Q: The target is a META domain-containing protein from a Methanomassiliicoccales archaeon.

Target sequence: MNSNKSSLPVIDRIWSLEEMVLGKRTLKAEKGLFTLFLEVDGNARMRVDCNRAHGSYRLRKDSLSFGPLAATRAYCGGESLHDHFLQLIEATHSYKIQGDRLTLISLDGMLIFSPLG

Starting nanobody, numbered sequentially along the chain: QVQLQESGGGSVQPGGSLTLSCAASGYIENILAMGWFRQAPGKENEGVAAILIDSGKTTYADSVKGRFTISRDNAKDTVYLRMNSLKPEDTAIYYCASFVYDLDTGRLKSYWGQGTQVTVSS

In silico complex, binder last:
Amino acid sequence: MNSNKSSLPVIDRIWSLEEMVLGKRTLKAEKGLFTLFLEVDGNARMRVDCNRAHGSYRLRKDSLSFGPLAATRAYCGGESLHDHFLQLIEATHSYKIQGDRLTLISLDGMLIFSPLG
Amino acid sequence: QVQLQESGGGSVQPGGSLTLSCAASGYIENILAMGWFRQAPGKENEGVAAILIDSGKTTYADSVKGRFTISRDNAKDTVYLRMNSLKPEDTAIYYCASFVYDLDTGRLKSYWGQGTQVTVSS
């Protein structure tokens, strides 16, 4: 990569959800509870609260989208962000990196991640 | 801080057209995206259309694709929603929103207008 700025690579990095924007609401997530890892081979892997999910992804210059997700189906509790997280992942069409933050962008809302490690 | 002012709402018969506008003012330099959201009585707030400021990329809800067009006037910091072929199901309060990076924290903040009513009825 020929960028001379402190951009982080999106792929091959564990991203931990910091917060979620749903309409007028901003909801914080516990570090490590929701994670995203984009494998080099085009497969995405996720922790989704008490569950795990995976599916394909497509990454282009300014776009990111996910194919259908396969997930475990344990009940994570009524206060869990589980369903909202999956909704926003599945709706994602774009992304932006600024500093050490990855933002996934959809019409339904946004997911803001920071590196886990 | 960003202030948003919507205008252009009103009543129209099915098949009619309206154009909504949203003027942004204040600290507008770090706006990531602007968009239109709507809320019908008893329904959740839903996204209608959005535009990314840097790229100009637009996104639409499936229910409005082909009928609604979002556009931006960079010179006036104004975003428009042209709504054609309106249906009774489009009746809602329409809100303009902007999503802004806080440069100090890297956090995303949202700013919302007061809303403008669109009513589509026979």
């Amino acid at each position: 990569m020929n960028s001379n700025k402190s951009s982080l690579p999106v792929i091959d990095r564990i991203w931990s959800l910091e917060e979620m924007v749903l309409g007028k609401r901003t909801l914080k997530a516990e570090k490590g509870l929701f994670t995203l890892f984009l494998e080099v081979d085009g497969n995405a892997r996720m922790r989704v609260d008490c569950n795990r999910a995976h599916g394909s992804y497509r990454l282009r210059k300014d776009s990111l989208s996910f194919g259908p997700l396969a997930a475990t189906r344990a009940y994570c509790g009524g206060e869990s962000l589980h369903d909202h997280f999956l909704q926003l992942i599945e709706a994602t069409h774009s992304y932006k990196i600024q500093g050490d933050r990855l933002t996934l962008i959809s019409l339904d809302g946004m997911l803001i991640f920071s590196p886990l490690g | 801080q960003v202030q948003l002012q919507e205008s252009g709402g009103g009543s129209v018969q099915p098949g009619g057209s309206l154009t909504l506008s949203c003027a942004a003012s204040g600290y507008i330099e770090n706006i990531l995206a602007m968009g239109w959201f709507r809320q019908a009585p008893g329904k959740e707030n839903e996204g209608v259309a959005a535009i990314l400021i840097d790229s100009g990329k637009t996104t639409y809800a499936d229910s409005v694709k082909g009928r609604f067009t979002i556009s931006r006037d960079n010179a006036k910091d104004t975003v428009y929603l042209r709504m054609n072929s309106l249906k009774p199901e489009d009746t809602a309060i329409y809100y303009c929103a902007s999503f802004v990076y806080d440069l100090d924290t890297g956090r995303l903040k949202s700013y919302w207008g007061q809303g403008t009513q669109v009513t589509v009825s026979s």

A: Every binding outcome here is a prediction drawn from modeled target–binder complexes, with neither structures nor outcomes measured.

Q: What do Y101N and L103K do in the binder's CDR3?

A: This design underperforms the starting sequence in silico by a wide margin. Binder Tyr101 rests against target Gln98, which Leu103 only grazes, and the mutant has no reliable binding pose. Losing the ring or adding positive charge near target Arg101 could be responsible, but the two effects cannot be separated.

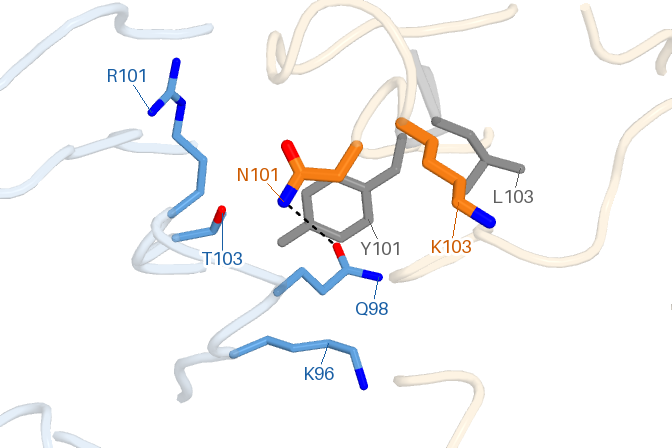
Y101N and L103K near target Lys96, Gln98, Arg101 and Thr103, with old side chains gray, new ones orange and target residues blue. Here and below, any dashes link polar atoms that lie close in one sampled model; the description keeps to bonds found in a majority of the models.

Q: What about F99Y, also in CDR3?

A: It outperforms the start in silico and becomes the parent sequence. Like phenylalanine, Tyr99 lies against target Val21 and Met110, but it also hydrogen-bonds to the backbone of target Gly23. Binder Phe37, in the framework, now meets Gly23 too. The added hydroxyl seems to supply a polar anchor without sacrificing hydrophobic contact.

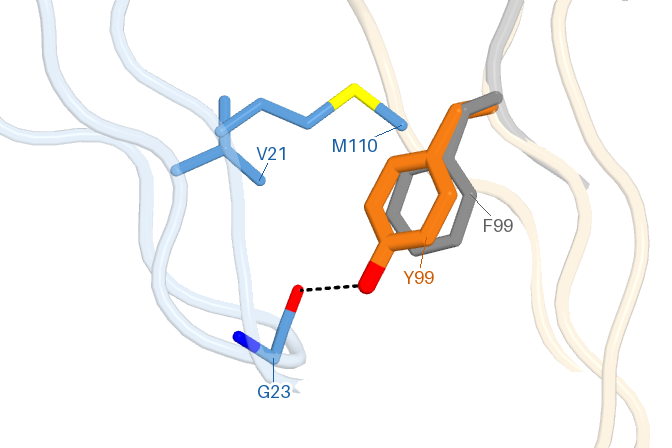
F99Y beside target Val21, Gly23 and Met110.

Q: How does S110L fare, toward the end of CDR3?

A: It badly underperforms the parent sequence in silico. Binder Ser110 only brushes the target loop at Gly23 and Lys24, yet leucine leaves the complex without a dependable pose. Either the extra bulk or the missing hydroxyl might matter.

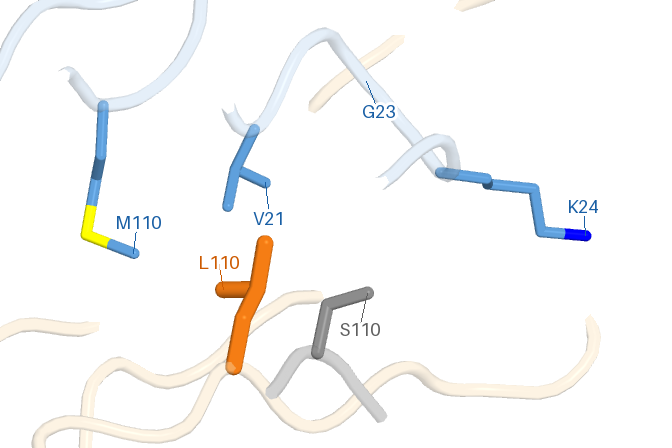
S110L near target Val21, Gly23, Lys24 and Met110.

Q: And Y99L with G106E, both in CDR3?

A: In silico, the pair falls far below the parent sequence, and no trustworthy pose emerges. Leucine lacks the ring and hydroxyl that binder Tyr99 uses against target Val21, Met110 and Gly23. Glutamate adds bulk and negative charge where binder Gly106 skims target Arg101 and Ile112. Either mutation could be the cause.

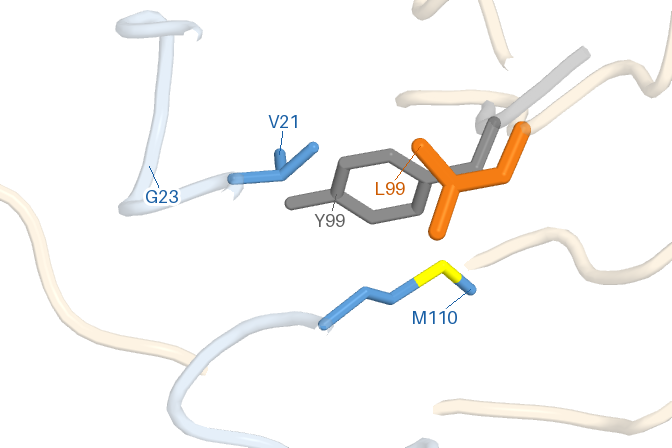
Y99L beside target Val21, Gly23 and Met110.

Q: What happens with L32F in CDR1 plus S110M in CDR3?

A: The design underperforms severely in silico, with no credible pose. Binder Leu32 nestles against target Lys96, Ile105 and Met110, where a rigid ring might fit poorly. However, replacing binder Ser110 can be damaging by itself, so this says little about phenylalanine.

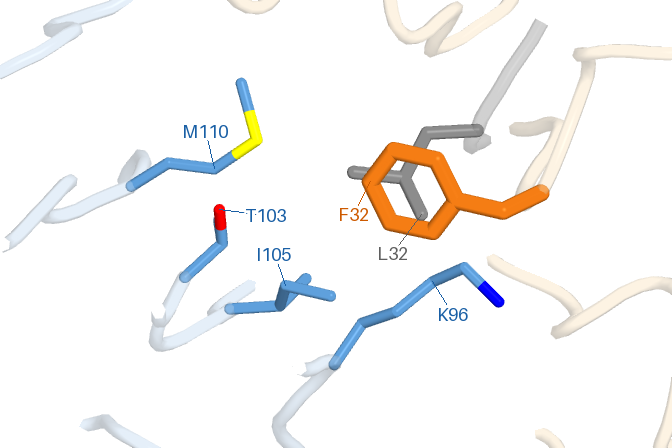
L32F among target Lys96, Thr103, Ile105 and Met110.

Q: What does D54T do in CDR2?

A: It greatly underperforms the parent sequence in silico. Binder Asp54 forms a salt bridge with target Lys96, whereas the neutral threonine hardly reaches that lysine. As this is the only mutation, the charge pair looks like an important anchor.

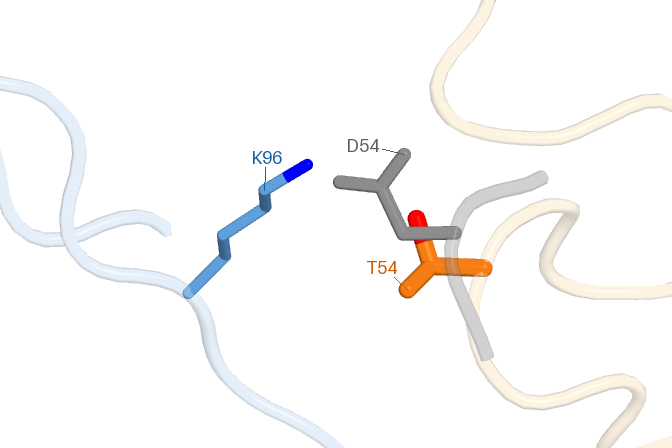
D54T opposite target Lys96.

Q: How about K57R in CDR2 with Y101W in CDR3?

A: The result is about level in silico, so the parent sequence stays. Binder Lys57 hydrogen-bonds to target Ser94 and the His93 backbone, while arginine makes only glancing contact there and with Asp62 and Ser63. Binder Trp101 keeps tyrosine's contact with target Gln98 but loses its hydrogen bond to Thr103. The contacts do not explain why these losses cost so little.

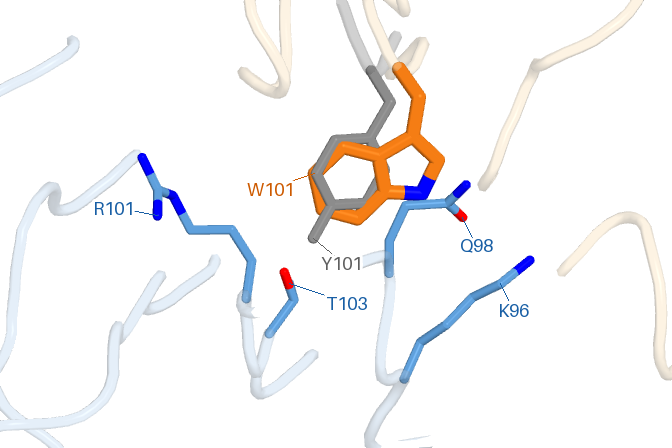
Y101W near target Lys96, Gln98, Arg101 and Thr103.

Q: What comes of S110A in CDR3?

A: Alanine underperforms serine heavily in silico. It has no lasting contact with the target, and binder Tyr99 loses its hydrogen bond to target Gly23. Since alanine is smaller than serine, crowding cannot explain every loss here. The serine hydroxyl may help hold CDR3 in a shape that positions Tyr99.

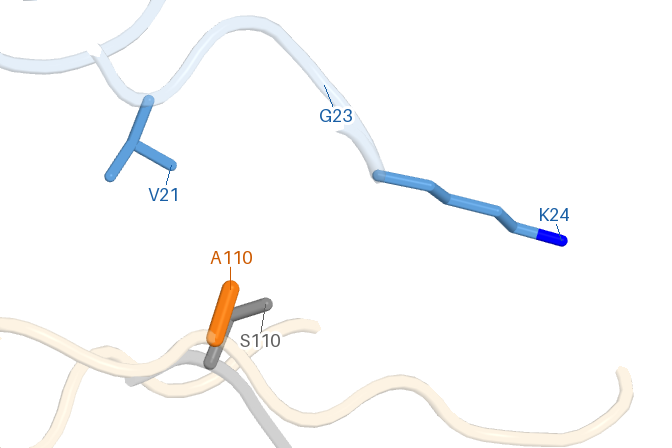
S110A near target Val21, Gly23 and Lys24.

Q: And K57N with T59P, both in CDR2?

A: Together they underperform the parent sequence in silico. The shorter Asn57 gives up lysine's hydrogen bonds to target His93 and Ser94. Binder Pro59 still leans on His93 but cannot hydrogen-bond to it as threonine does. A new contact between binder Ser55 and target Asp62 apparently fails to compensate, though neither mutation can be singled out.

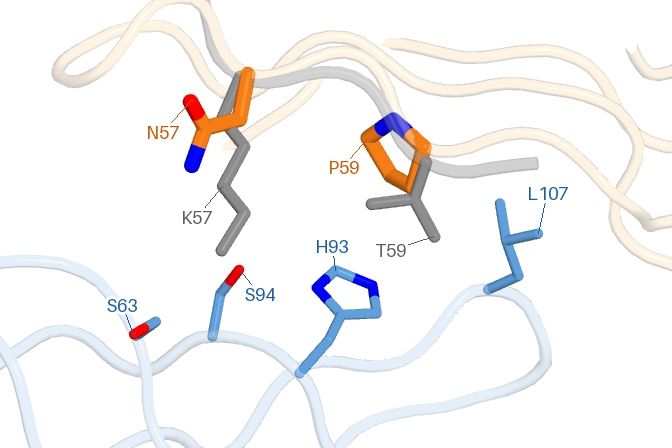
T59P and K57N near target Ser63, His93, Ser94 and Leu107.

Q: What is the effect of T105K and S110E in CDR3?

A: They underperform by a long way in silico, leaving the pose uncertain. Binder Thr105 lightly touches target Arg101, which might repel a lysine. Glutamate could in principle pair with target Lys24, but it displaces the binder's sensitive Ser110, which may be enough to account for the drop.

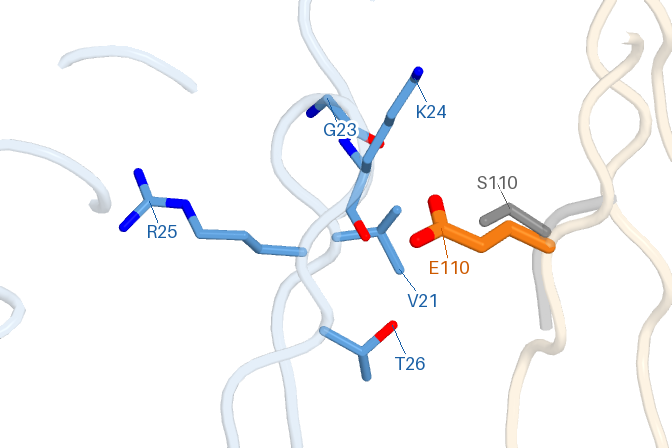
S110E near target Gly23, Lys24, Arg25 and Thr26.

Q: What about L103N in CDR3?

A: It roughly matches the parent sequence in silico and is not kept. In the parent, binder Leu103 sits against target Gln98. Asparagine scarcely touches it, while binder Tyr101 gains a hydrogen bond to the Gln98 backbone. A hydrophobic side chain seems optional at binder position 103.

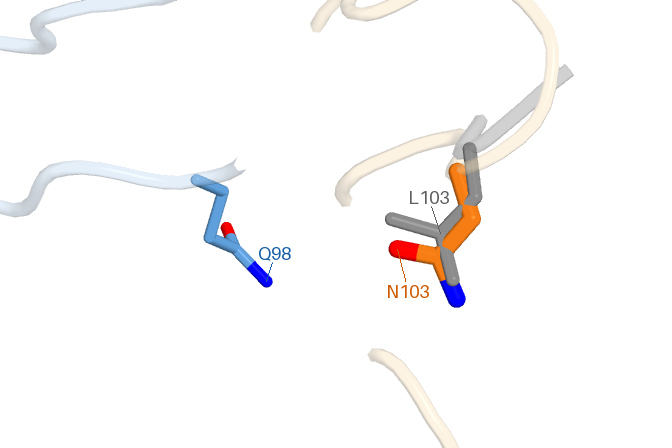
L103N beside target Gln98.

Q: How does R107H compare, in the same loop?

A: It comes out about even in silico, and the parent sequence is unchanged. Binder Arg107 forms a salt bridge with target Glu19 but also lies near the positive Lys28. Histidine stays against Glu19 and hydrogen-bonds to it, while binder Thr59 loses its hydrogen bond to target His93. Relief from repulsion may offset the lost interactions.

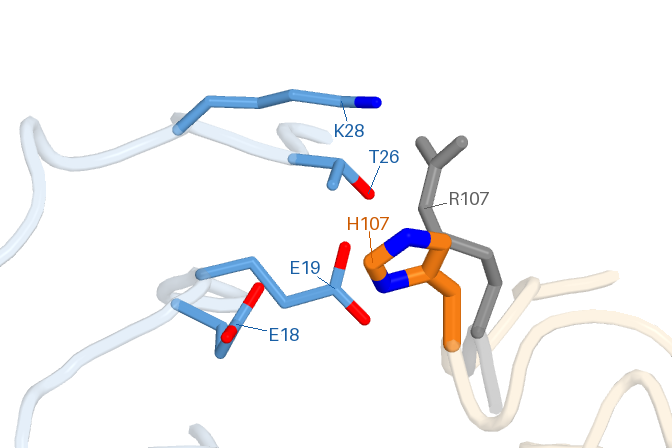
R107H near target Glu18, Glu19, Thr26 and Lys28.

Q: What do A33Q in CDR1 and L108V in CDR3 do?

A: This design outperforms in silico, and both mutations enter the parent sequence. Binder Ala33 only grazes target Met110, whereas glutamine reaches the backbone of target Ser106 with a hydrogen bond. Binder Val108 retains leucine's contacts with target Met110 and Ile112, adds Val21, and hydrogen-bonds through its own backbone to Glu19. The smaller side chain may let the loop settle closer.

Elsewhere, binder Tyr101 gains a hydrogen bond to the target's Gln98 backbone, and binder Leu32 loses contact with target Ile105. Neither mutation can be credited alone.

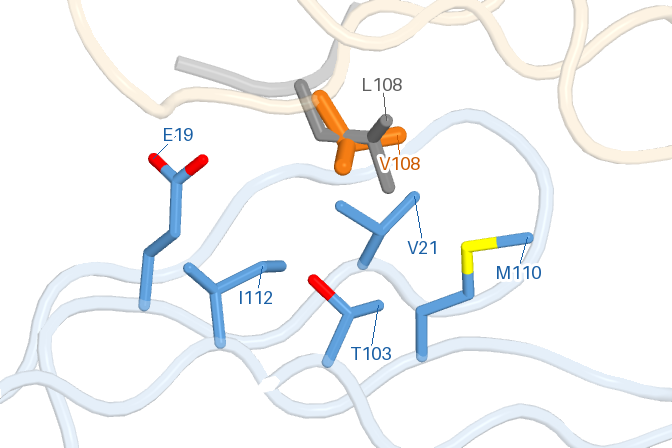
L108V among target Glu19, Val21, Met110 and Ile112.

Q: And Y99H in CDR3?

A: Histidine underperforms tyrosine in silico. It still touches target Met110 but loses Val21 and the hydrogen bond to Gly23. Its smaller, more polar ring probably cannot cover the hydrophobic patch and reach the loop backbone at once.

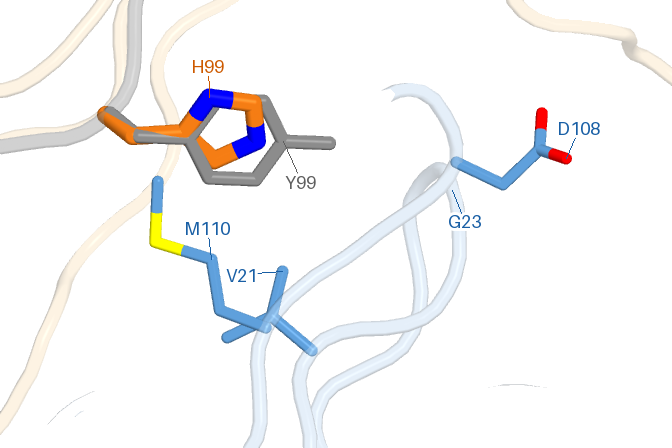
Y99H near target Val21, Gly23, Asp108 and Met110.

Q: What follows from T58K in CDR2?

A: There is little change in silico, so the mutation is left out. Neither threonine nor lysine engages the target consistently, which likely explains the tolerance. Neighboring binder Lys57 gains contact with target His93, to no evident benefit.

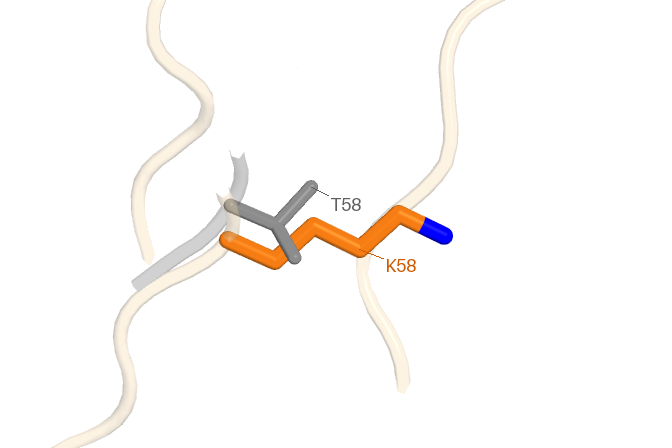
T58K, with no target residue close enough to be drawn.

Q: What about Y101W with G106K, both in CDR3?

A: The pair outperforms in silico and gives the new parent sequence. Binder Trp101 lies against target Gln98 and Arg101 as tyrosine does, though without the hydrogen bond to the Gln98 backbone. Where glycine makes little contact, binder Lys106 runs alongside target Arg101 and forms a salt bridge with Asp100. That bridge plausibly outweighs the repulsion from the arginine, but no design tests G106K alone.

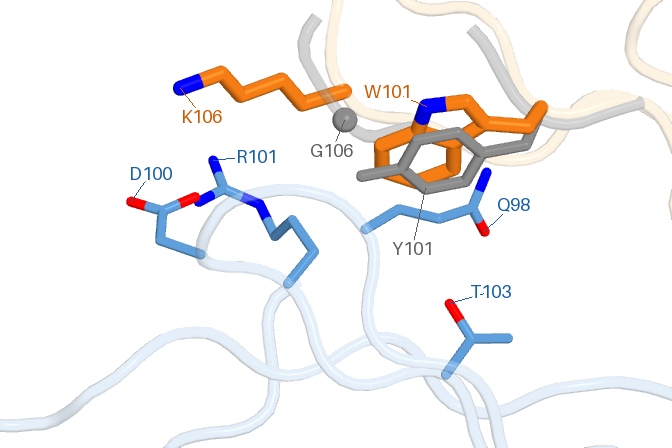
Y101W and G106K near target Gln98, Asp100, Arg101 and Thr103.

Q: How do L52I in CDR2 and S110Y in CDR3 fare?

A: They drastically underperform the parent sequence in silico. Binder Leu52 rests on target His93 and Ile105, while isoleucine merely brushes Ser94. Binder Tyr110 presses against target Val21 and Gly23, and the whole pose moves.

Binder Gln33 switches its hydrogen bond from target Ser106 to His93, and binder Leu32 loses target Lys96 and Met110. New contacts, binder Tyr95 with target Lys24 and binder Tyr99 with target Ile105, evidently do not make up for this. The drop fits the other Ser110 replacements, though L52I may contribute.

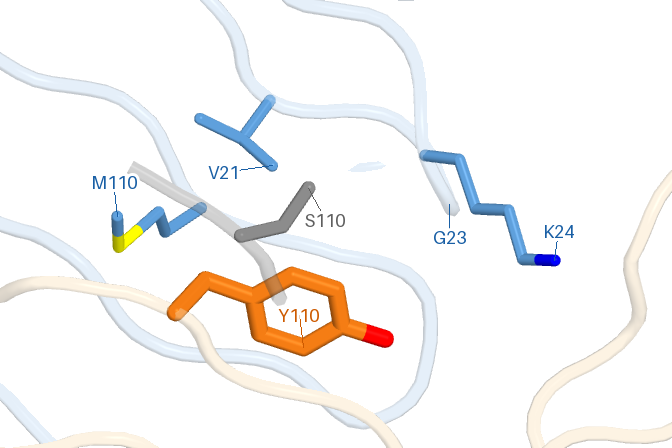
S110Y near target Val21, Gly23, Lys24 and Met110.

Q: Which design is best overall?

A: The one carrying A33Q, F99Y, Y101W, G106K and L108V far outperforms the start in silico, with a confidently predicted interface.

Its sequence is: QVQLQESGGGSVQPGGSLTLSCAASGYIENILQMGWFRQAPGKENEGVAAILIDSGKTTYADSVKGRFTISRDNAKDTVYLRMNSLKPEDTAIYYCASYVWDLDTKRVKSYWGQGTQVTVSS

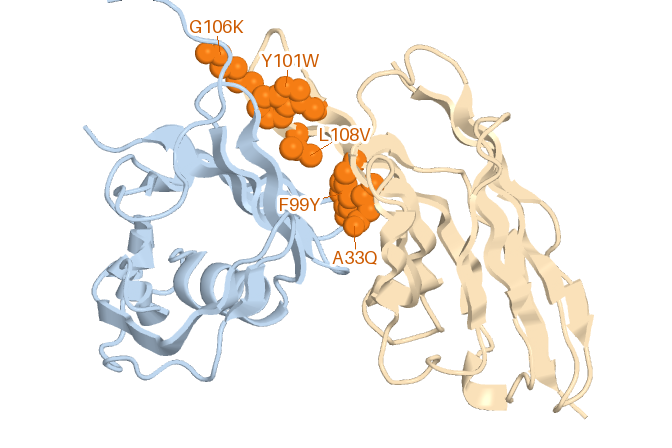
The whole final complex, with the target pale blue, the binder pale orange and side chains that differ from the start as orange spheres.

Q: What does this target want from a binder?

A: The predictions favor covering the hydrophobic strand surface formed by target Val21, Ile105, Met110 and Ile112. Binder Leu32, Leu52, Tyr99 and Val108 do this, with tyrosine preferred at 99, apparently because it also hydrogen-bonds to Gly23. Framework Phe37 and Trp112 rest on the target's Gly23–Lys24 loop.

Around that center, they favor matched polar partners, most clearly an acid at binder position 54 for target Lys96. The best design also pairs binder Lys106 with target Asp100, Gln33 with the target's Ser106 backbone, and Lys57 and Thr59 with target His93. An aromatic ring at binder position 101 suits target Gln98 and Arg101, and either arginine or histidine at 107 suits target Glu19. Binder positions 58 and 103 look more permissive.

The predictions argue against neutralizing binder Asp54, shrinking Tyr99, or removing the hydrogen bonds of Lys57 and Thr59 together. They also favor keeping binder Ser110: it hardly contacts the target, yet every design that replaces it underperforms badly in silico.